Interface swaps in a minibinder against FliW

The target is the flagellar assembly factor FliW from Chlamydiia.

Target sequence: MKAVDELKQRRLFVVDPIKKAIDKKTGLKSDKVVHFSEGLPAFEEVKDFVLINNKEEAPFLWIQAVSMPELAFVAIDPFLICPDYRPEITETDLKSLKVNKKEDVLILSIVNMKDHKAKCITTNLVGVILINWKEKLGKQAIIKNHQSYSIKYAVN

Starting binder sequence: MENKDLLKKYYELVKKRVKEMGLSEDKRIILLKQAASDGFNDVLFKGYLEDITEEDAEEAAEEQIEYFEEILK

The predicted pose of the binder on its target:
């Protein structure tokens, strides 16, 4: 059984991510809140998100809005699927996240599950989510070298 | 219209239609989270790579709704 098919099935029946974020199994709510001061495009009024990493759904995680149960994004560590991934992050984006060292920024790529006909999960290597995990600040960014990468990179 | 406005329109169209499906609250929430994640790439970022229109966002919403109807059967 392919991991892609199993993850697609789990996604349809996944327990409420906010409830899991509060549960001790998924960690403490306040310690995991990441603040997106500009929000996300189309949802700018929603500022606070939690990262939910269920072992059963590895390597995928949820970026879940705290105040809006129906708003979440599926994400993956892009370096796991594209080892040669070399995103160039602008200094403006690093400064807006209060990042002093590049090692302090976490990069996540948003996942598409809809392509059921191909049974292929894809991820966006161009428009990434940047998180300063130390400061608990996040933003959506477009990498500087976006011409080198796809918004539909296959996750297998 | 900016790409973020197209994404917002896509999401509201999907949300309206999913609300009409008579699903449990839990099922509705799962579908809307999937729509947000798929639309982020299919509408917002597609619009950065090629010019898309309000009609393209509407078509993306219809495609998402059709997909949901398939998986609910």
């Amino acid at each position: 059984m392919k991991a892609v098919d199993e993850l697609k099935q789990r996604r349809l029946f996944v327990v409420d991510p906010i409830k899991k974020a509060i549960d001790k199994k998924t960690g403490l709510k306040s310690d995991k809140v990441v603040h997106f001061s500009e929000g996300l495009p189309a949802f700018e009024e929603v500022k606070d998100f939690v990262l939910i990493n269920n072992k059963e759904e590895a390597p995928f995680l949820w970026i879940q809005a705290v105040s809006m149960p129906e708003l979440a994004f599926v994400a993956i560590d892009p370096f796991l699927i594209c080892p040669d991934y070399r995103p160039e992050i602008t200094e403006t984006d690093l400064k807006s996240l209060k990042v002093n060292k590049k090692e302090d920024v976490l990069i996540l790529s948003i996942v598409n599950m809809k392509d059921h006909k191909a049974k292929c999960i894809t991820t966006n290597l161009v428009g990434v989510i940047l998180i300063n995990w130390k400061e608990k600040l996040g933003k959506q960014a477009i990498i500087k070298n976006h011409q080198s990468y796809s918004i539909k990179y296959a996750v297998n | 219209m900016e790409n973020k406005d197209l994404l917002k329109k896509y999401y509201e169209l999907v949300k309206k239609r999913v609300k009409e499906m008579g699903l449990s609250e839990d099922k509705r929430i799962i579908l809307l989270k999937q729509a947000a994640s798929d639309g982020f790439n299919d509408v917002l970022f597609k619009g950065y790579l090629e010019d898309i229109t309000e009609e393209d966002a509407e078509e993306a919403a219809e495609e998402q709704i059709e997909y949901f109807e398939e998986i609910l059967k």

Every structure and binding effect described here is computed, not measured.

1. The mutant K33V, S37L is predicted to bind more weakly than the starting design. Both sites lie on binder helix 2, where K33 makes a backbone-to-backbone hydrogen bond with target E70 and S37 bonds to the backbone of target V74 and V111. The replacements pack against the target but lose these bonds, suggesting that nonpolar contact is a poor substitute for them. The starting design is kept.

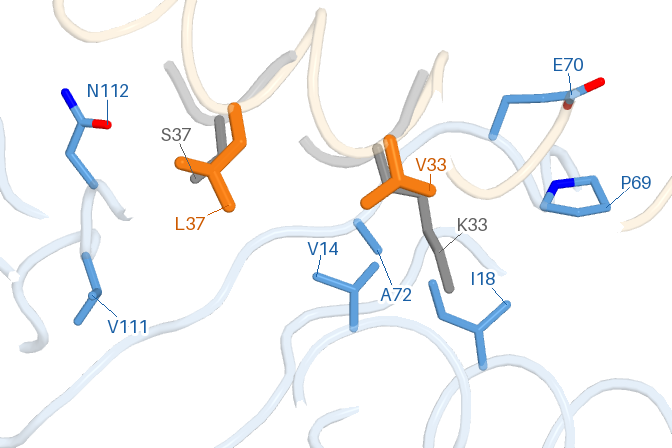
K33V and S37L near target E70, A72 and V111, with old side chains gray, new ones orange and target residues blue. Only one of the repeated predictions is pictured each time, with dashes for its possible hydrogen bonds; some don't hold up in repeat predictions, and the text doesn't count them.

2. Swapping in K15P and N41Y is computed to be strongly unfavorable, and neither is kept. Binder K15, on helix 1, forms a salt bridge with target E70, while N41, on helix 2, hydrogen-bonds to target N124 and the I110 backbone. The mutant cannot be placed reliably on the target. Proline may disrupt the helix, or tyrosine may overfill the asparagine's site.

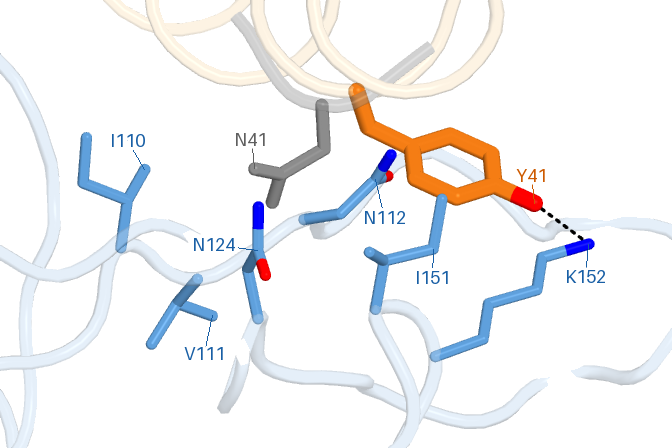
N41Y beside target I110, N112 and N124.

3. K4E, K8R and Y11P together are predicted to destabilize the complex severely. In the starting design, these helix 1 residues cover the target loop from P41 to E44, and binder Y11 also bonds to the backbone of target E70. No dependable binding mode emerges for the mutant. Plausibly, proline breaks the helix and glutamate repels target E44, the salt-bridge partner of binder K4. The swaps are dropped.

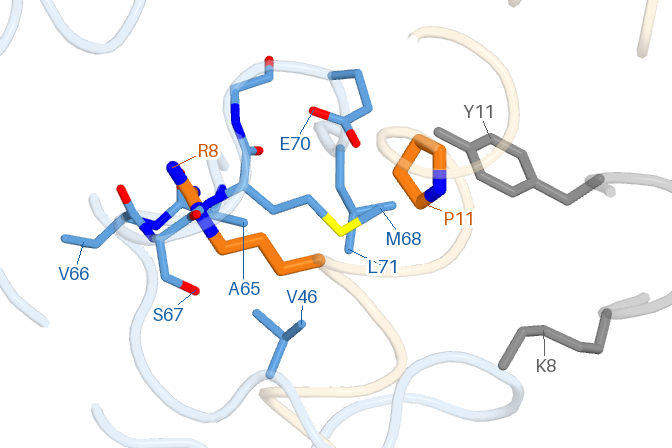
Y11P and K8R laid onto the earlier design's pose, near target M68, P69 and E70.

4. The combination K4Y, L32K, N41F is expected to hurt binding badly. It gives up the binder's salt bridge to target E44, a leucine lying against target E70, and the amide that bonds to target I110 and N124. The modelled placement is too uncertain to show new contacts. As in mutant 2, a ring at position 41 is a suspect, though not an isolated one. The starting design stands.

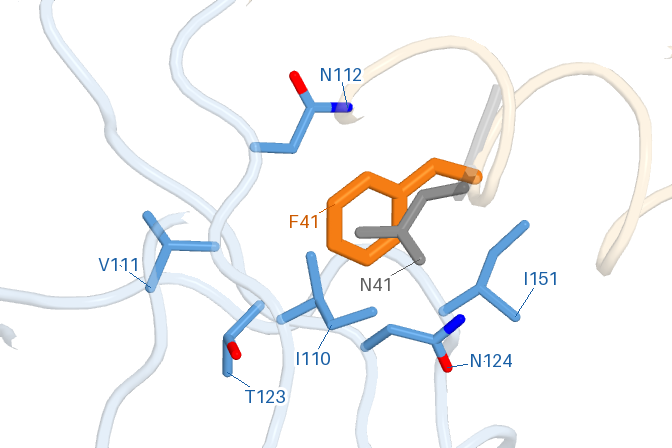
N41F among target I110, T123, N124 and I151.

5. With K8A and A36E, the binder is predicted to bind much more weakly, so both are discarded. Shortening binder residue 8 leaves little contact with target A42. On helix 2, E36 still meets target F73 and adds contact with L71 and a bond to the A72 backbone, but binder I29 and L32 let go of target P69 and E70. Making room for glutamate may disturb the neighboring fit.

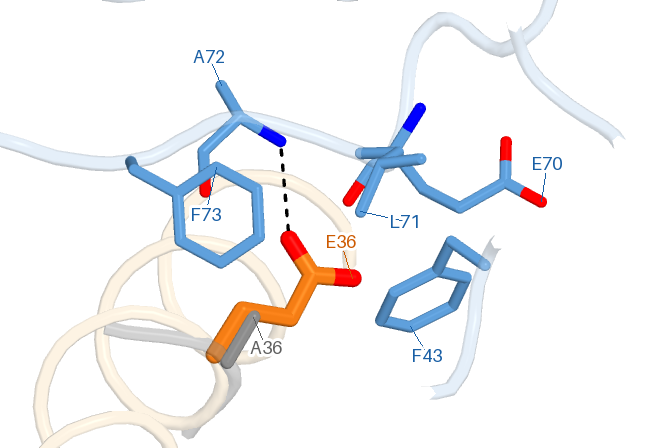
A36E next to target L71, A72 and F73.

6. The mutant Q34I, L44Y is predicted to bind more tightly. On binder helix 2, I34 keeps the glutamine's contact with target M113 and also reaches target F13, a nonpolar pair that should suit isoleucine. Binder Y44 rests on target P41 as leucine did, and binder F40 now joins it. Better hydrophobic packing is a reasonable explanation, though neither swap can be credited alone. Both are carried forward in the best design so far.

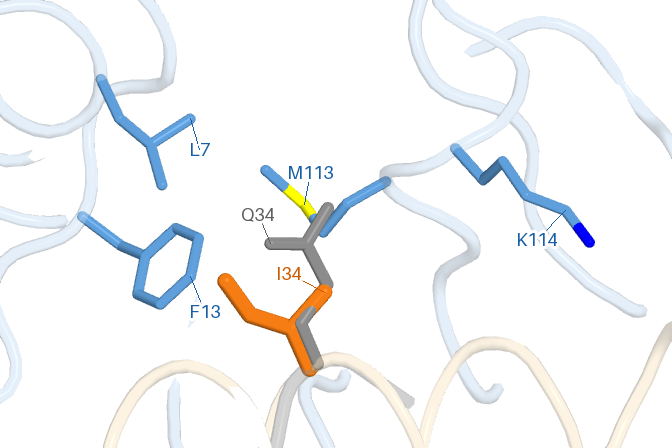
Q34I with target F13, M113 and K114.

7. Adding L32F, Y48L and L49H is computed to be roughly neutral. Binder F32 lies against target E70 just as leucine did. Farther along helix 2, L48 and H49 only graze target I142 and I151, where their predecessors packed, while binder N41 gains a bond to the target I151 backbone. These sites may be tolerant, or the effects may cancel. The swaps are not adopted.

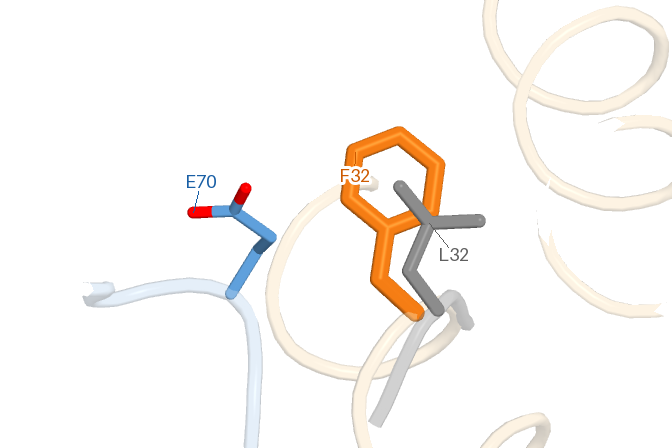
L32F against target E70.

8. Together, L7F, D38N and L49E are predicted to stabilize the complex. Binder L7 touched target P41 and A42, whereas F7 reaches A42, F43 and F73, plausibly tying helix 1 into an aromatic cluster. Binder N38 keeps the bond to the target M113 backbone but loses the aspartate's contacts with K114, and binder E49 still lies on target I151. The new ring offers the clearest rationale, but it is not tested alone. All three swaps join the best design so far.

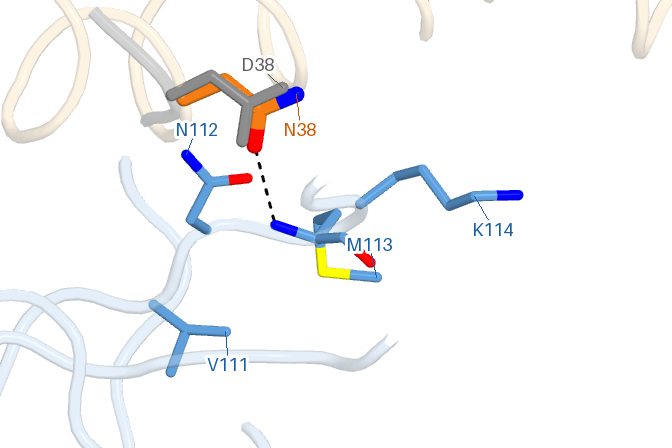
D38N beside target N112, M113 and K114.

9. The pair A36L, E49D is computed to be highly unfavorable and is set aside. Binder A36 sits on target F73, but leucine meets target F43 and L71 instead, and binder Y11 and K15 lose their polar links to target E70. The shorter D49 hardly reaches target I151. As in mutant 5, extra bulk at position 36 may unsettle the binder's hold on the target's E70 loop.

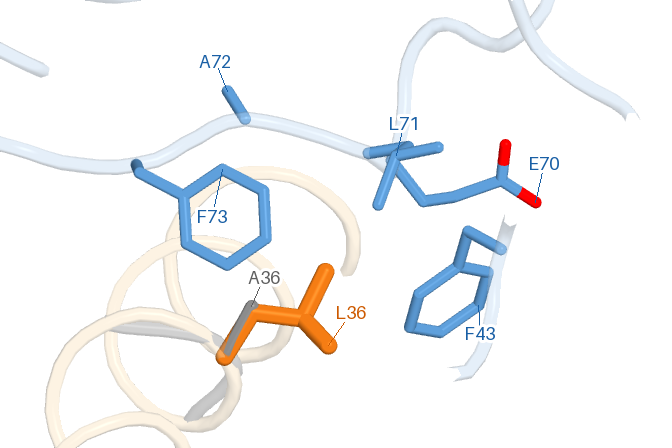
A36L near target F43, L71 and F73, with the old binder laid onto the new pose.

10. S37W, D42S and E49I give a mutant predicted to bind far more weakly. They remove the serine that bonds to the backbone of target V74 and V111, the aspartate that engages target N112 and K152, and the glutamate on target I151. With no trustworthy model of the complex, crowding by tryptophan and the lost salt bridge are only possible causes. None is retained.

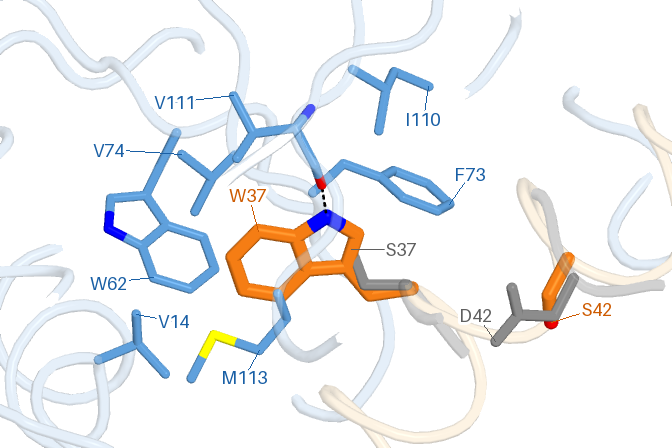
S37W and D42S with target W62, F73, V74 and V111.

11. The swaps D42E, Y44L and F45R are expected to hurt binding greatly. Binder E42 and L44 keep their predecessors' partners. F45, on helix 2, covered target G127, Q140, I142 and I151, but arginine retains only I151 and brings a positive charge near target K152. The binder also shifts on the target. Lost packing and repulsion at position 45 seem the likeliest causes, and the best design so far is unchanged.

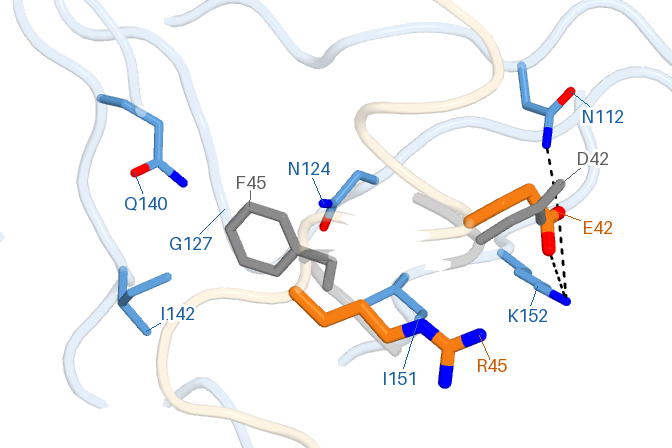
F45R and D42E near target N112, I142, I151 and K152.

12. Introducing K33L and N38D is predicted to destabilize the complex substantially. Binder D38, the starting residue, recovers its contacts with target K114. L33 still lies against target W62, E70 and A72 but lacks the hydrogen bonds to Q64 and the E70 backbone, and binder S37 no longer packs against target F73 and V74. This suggests that position 33 needs more than a nonpolar side chain. Both swaps are dropped.

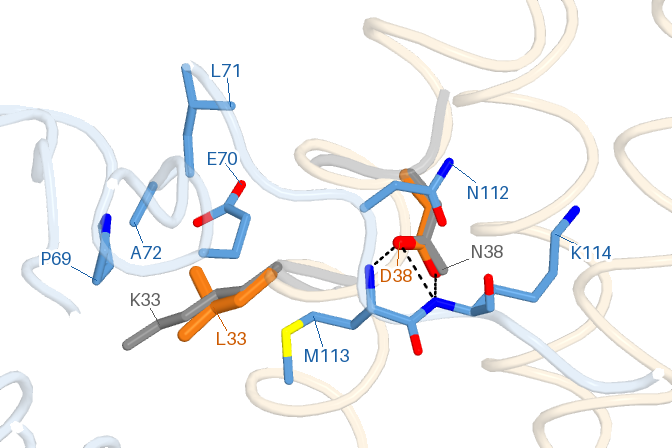
K33L and N38D near target E70, A72, M113 and K114, with the old binder laid onto the new pose.

13. For N38L with Y48A, much weaker binding is predicted. Leucine cannot supply the amide's hydrogen bond to the target M113 backbone and only brushes that loop. Alanine loses the tyrosine's contact with target I142. Since trimming binder residue 48 was tolerated in mutant 7, position 38 may matter more, although alanine is a deeper cut. Neither swap is kept.

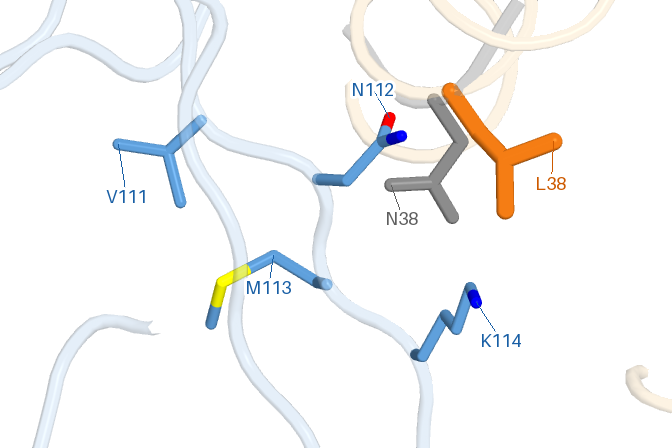
N38L facing target N112, M113 and K114.

14. The mutant S37P, F40Q, E49N is computed to be unfavorable and is not carried forward. Binder P37 gains a backbone bond to target N112 but loses the serine's bonds to V74 and V111, and may strain helix 2. Binder F40 spanned target P41, F73, I110 and Q140, whereas glutamine only hydrogen-bonds to Q140, probably a poor trade on so nonpolar a patch. Binder N49 leaves target I151 for a faint touch on H146.

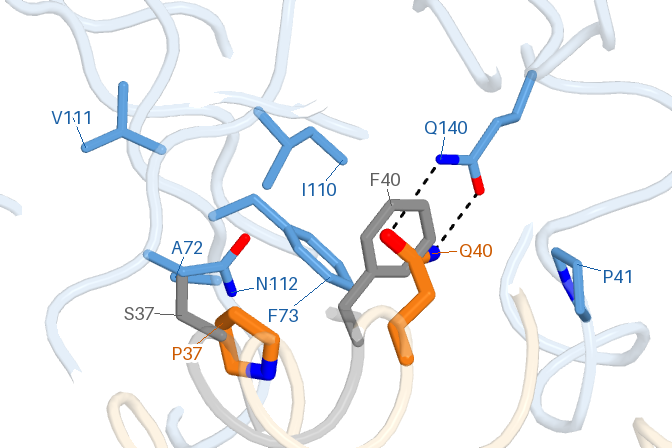
F40Q and S37P among target P41, F73, I110 and Q140.

15. A36R combined with D42G is expected to hurt binding severely, so both are rejected. Arginine replaces the binder's small methyl group against target F73, and glycine removes the carboxylate that holds target N112 and K152. The mutant has no convincing placement. Crowding at position 36 would agree with mutants 5 and 9, but the missing salt bridge or a more flexible helix could also contribute.

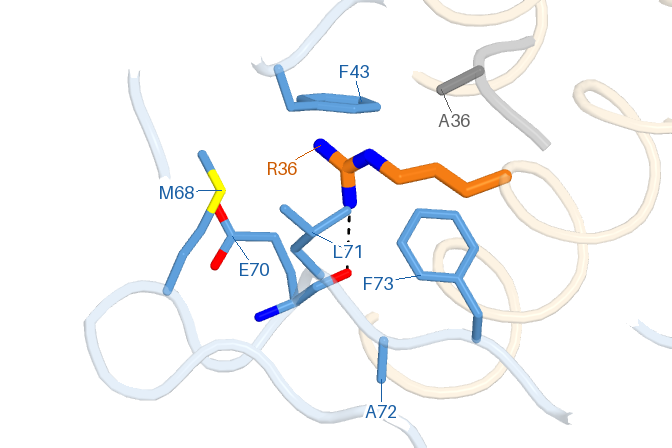
A36R near target F43, L71 and F73.

16. A binder carrying K33Y and F45Q is predicted to bind more weakly. Y33 preserves the lysine's packing and its bond to target Q64, but exchanges the backbone link with E70 for a bond to the P69 backbone. Binder Q45 hydrogen-bonds to target N124 and the G127 backbone while giving up the ring's contacts with Q140 and I142. The new polar bonds apparently do not repay these losses, and the swaps are discarded.

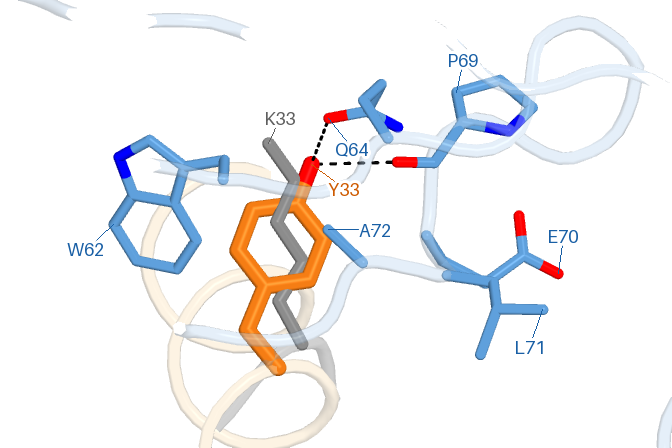
K33Y with target W62, Q64, P69 and E70.

17. The set K4A, N38F, N41P is computed to be very unfavorable. It removes the binder side chains that pair with target E44, the M113 backbone and N124, and no reliable complex is modelled. Proline within helix 2 is a plausible cause, as is a bulky ring at position 38, but their effects cannot be separated. None is kept.

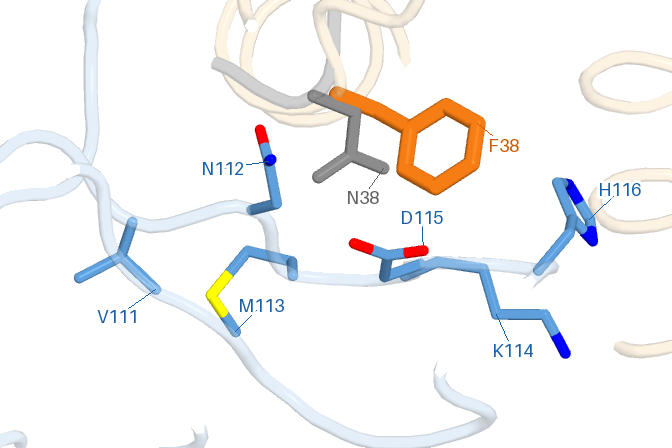
N38F alongside target N112, M113, K114 and H116.

The best design overall is mutant 8, which carries L7F, Q34I, D38N, L44Y and L49E. It is predicted to bind more tightly than the starting design, with a confidently modelled interface.

Final binder sequence: MENKDLFKKYYELVKKRVKEMGLSEDKRIILLKIAASNGFNDVYFKGYEEDITEEDAEEAAEEQIEYFEEILK

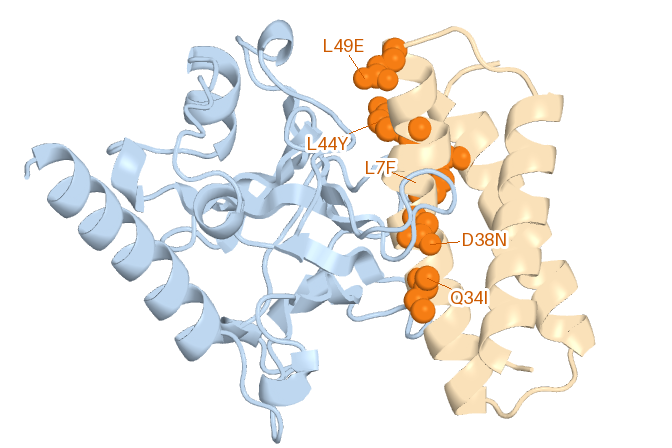
The whole final complex, with the target pale blue, the binder pale orange and side chains that differ from the start as orange spheres.

The predictions favor a binder whose helix 2 combines hydrophobic packing with hydrogen bonds to the FliW backbone, while helix 1 holds the target loops around F43 and E70. Because the swaps came in groups, preferences at single positions are inferences. For packing, the favored binder residues are F7 against target F43 and F73, I34 by M113, F40 over F73 and I110, Y44 on P41, and F45 against I142 and I151. Near target F73, binder positions 36 and 37 appear to need small side chains, alanine and serine.

The favored polar residues on the binder are K33 for target Q64 and E70, N38 for the M113 backbone, N41 for N124, and an acid at 42 for N112 and K152. Binder K4, Y11 and K15 add links to target E44 and E70, while binder positions 32, 48 and 49 seem to allow some variation. The predictions argue against prolines in the contacting helices, larger residues at 36 or 37, bulky hydrophobic or aromatic residues at 38 or 41, and polar or positively charged replacements for the rings at 40 and 45.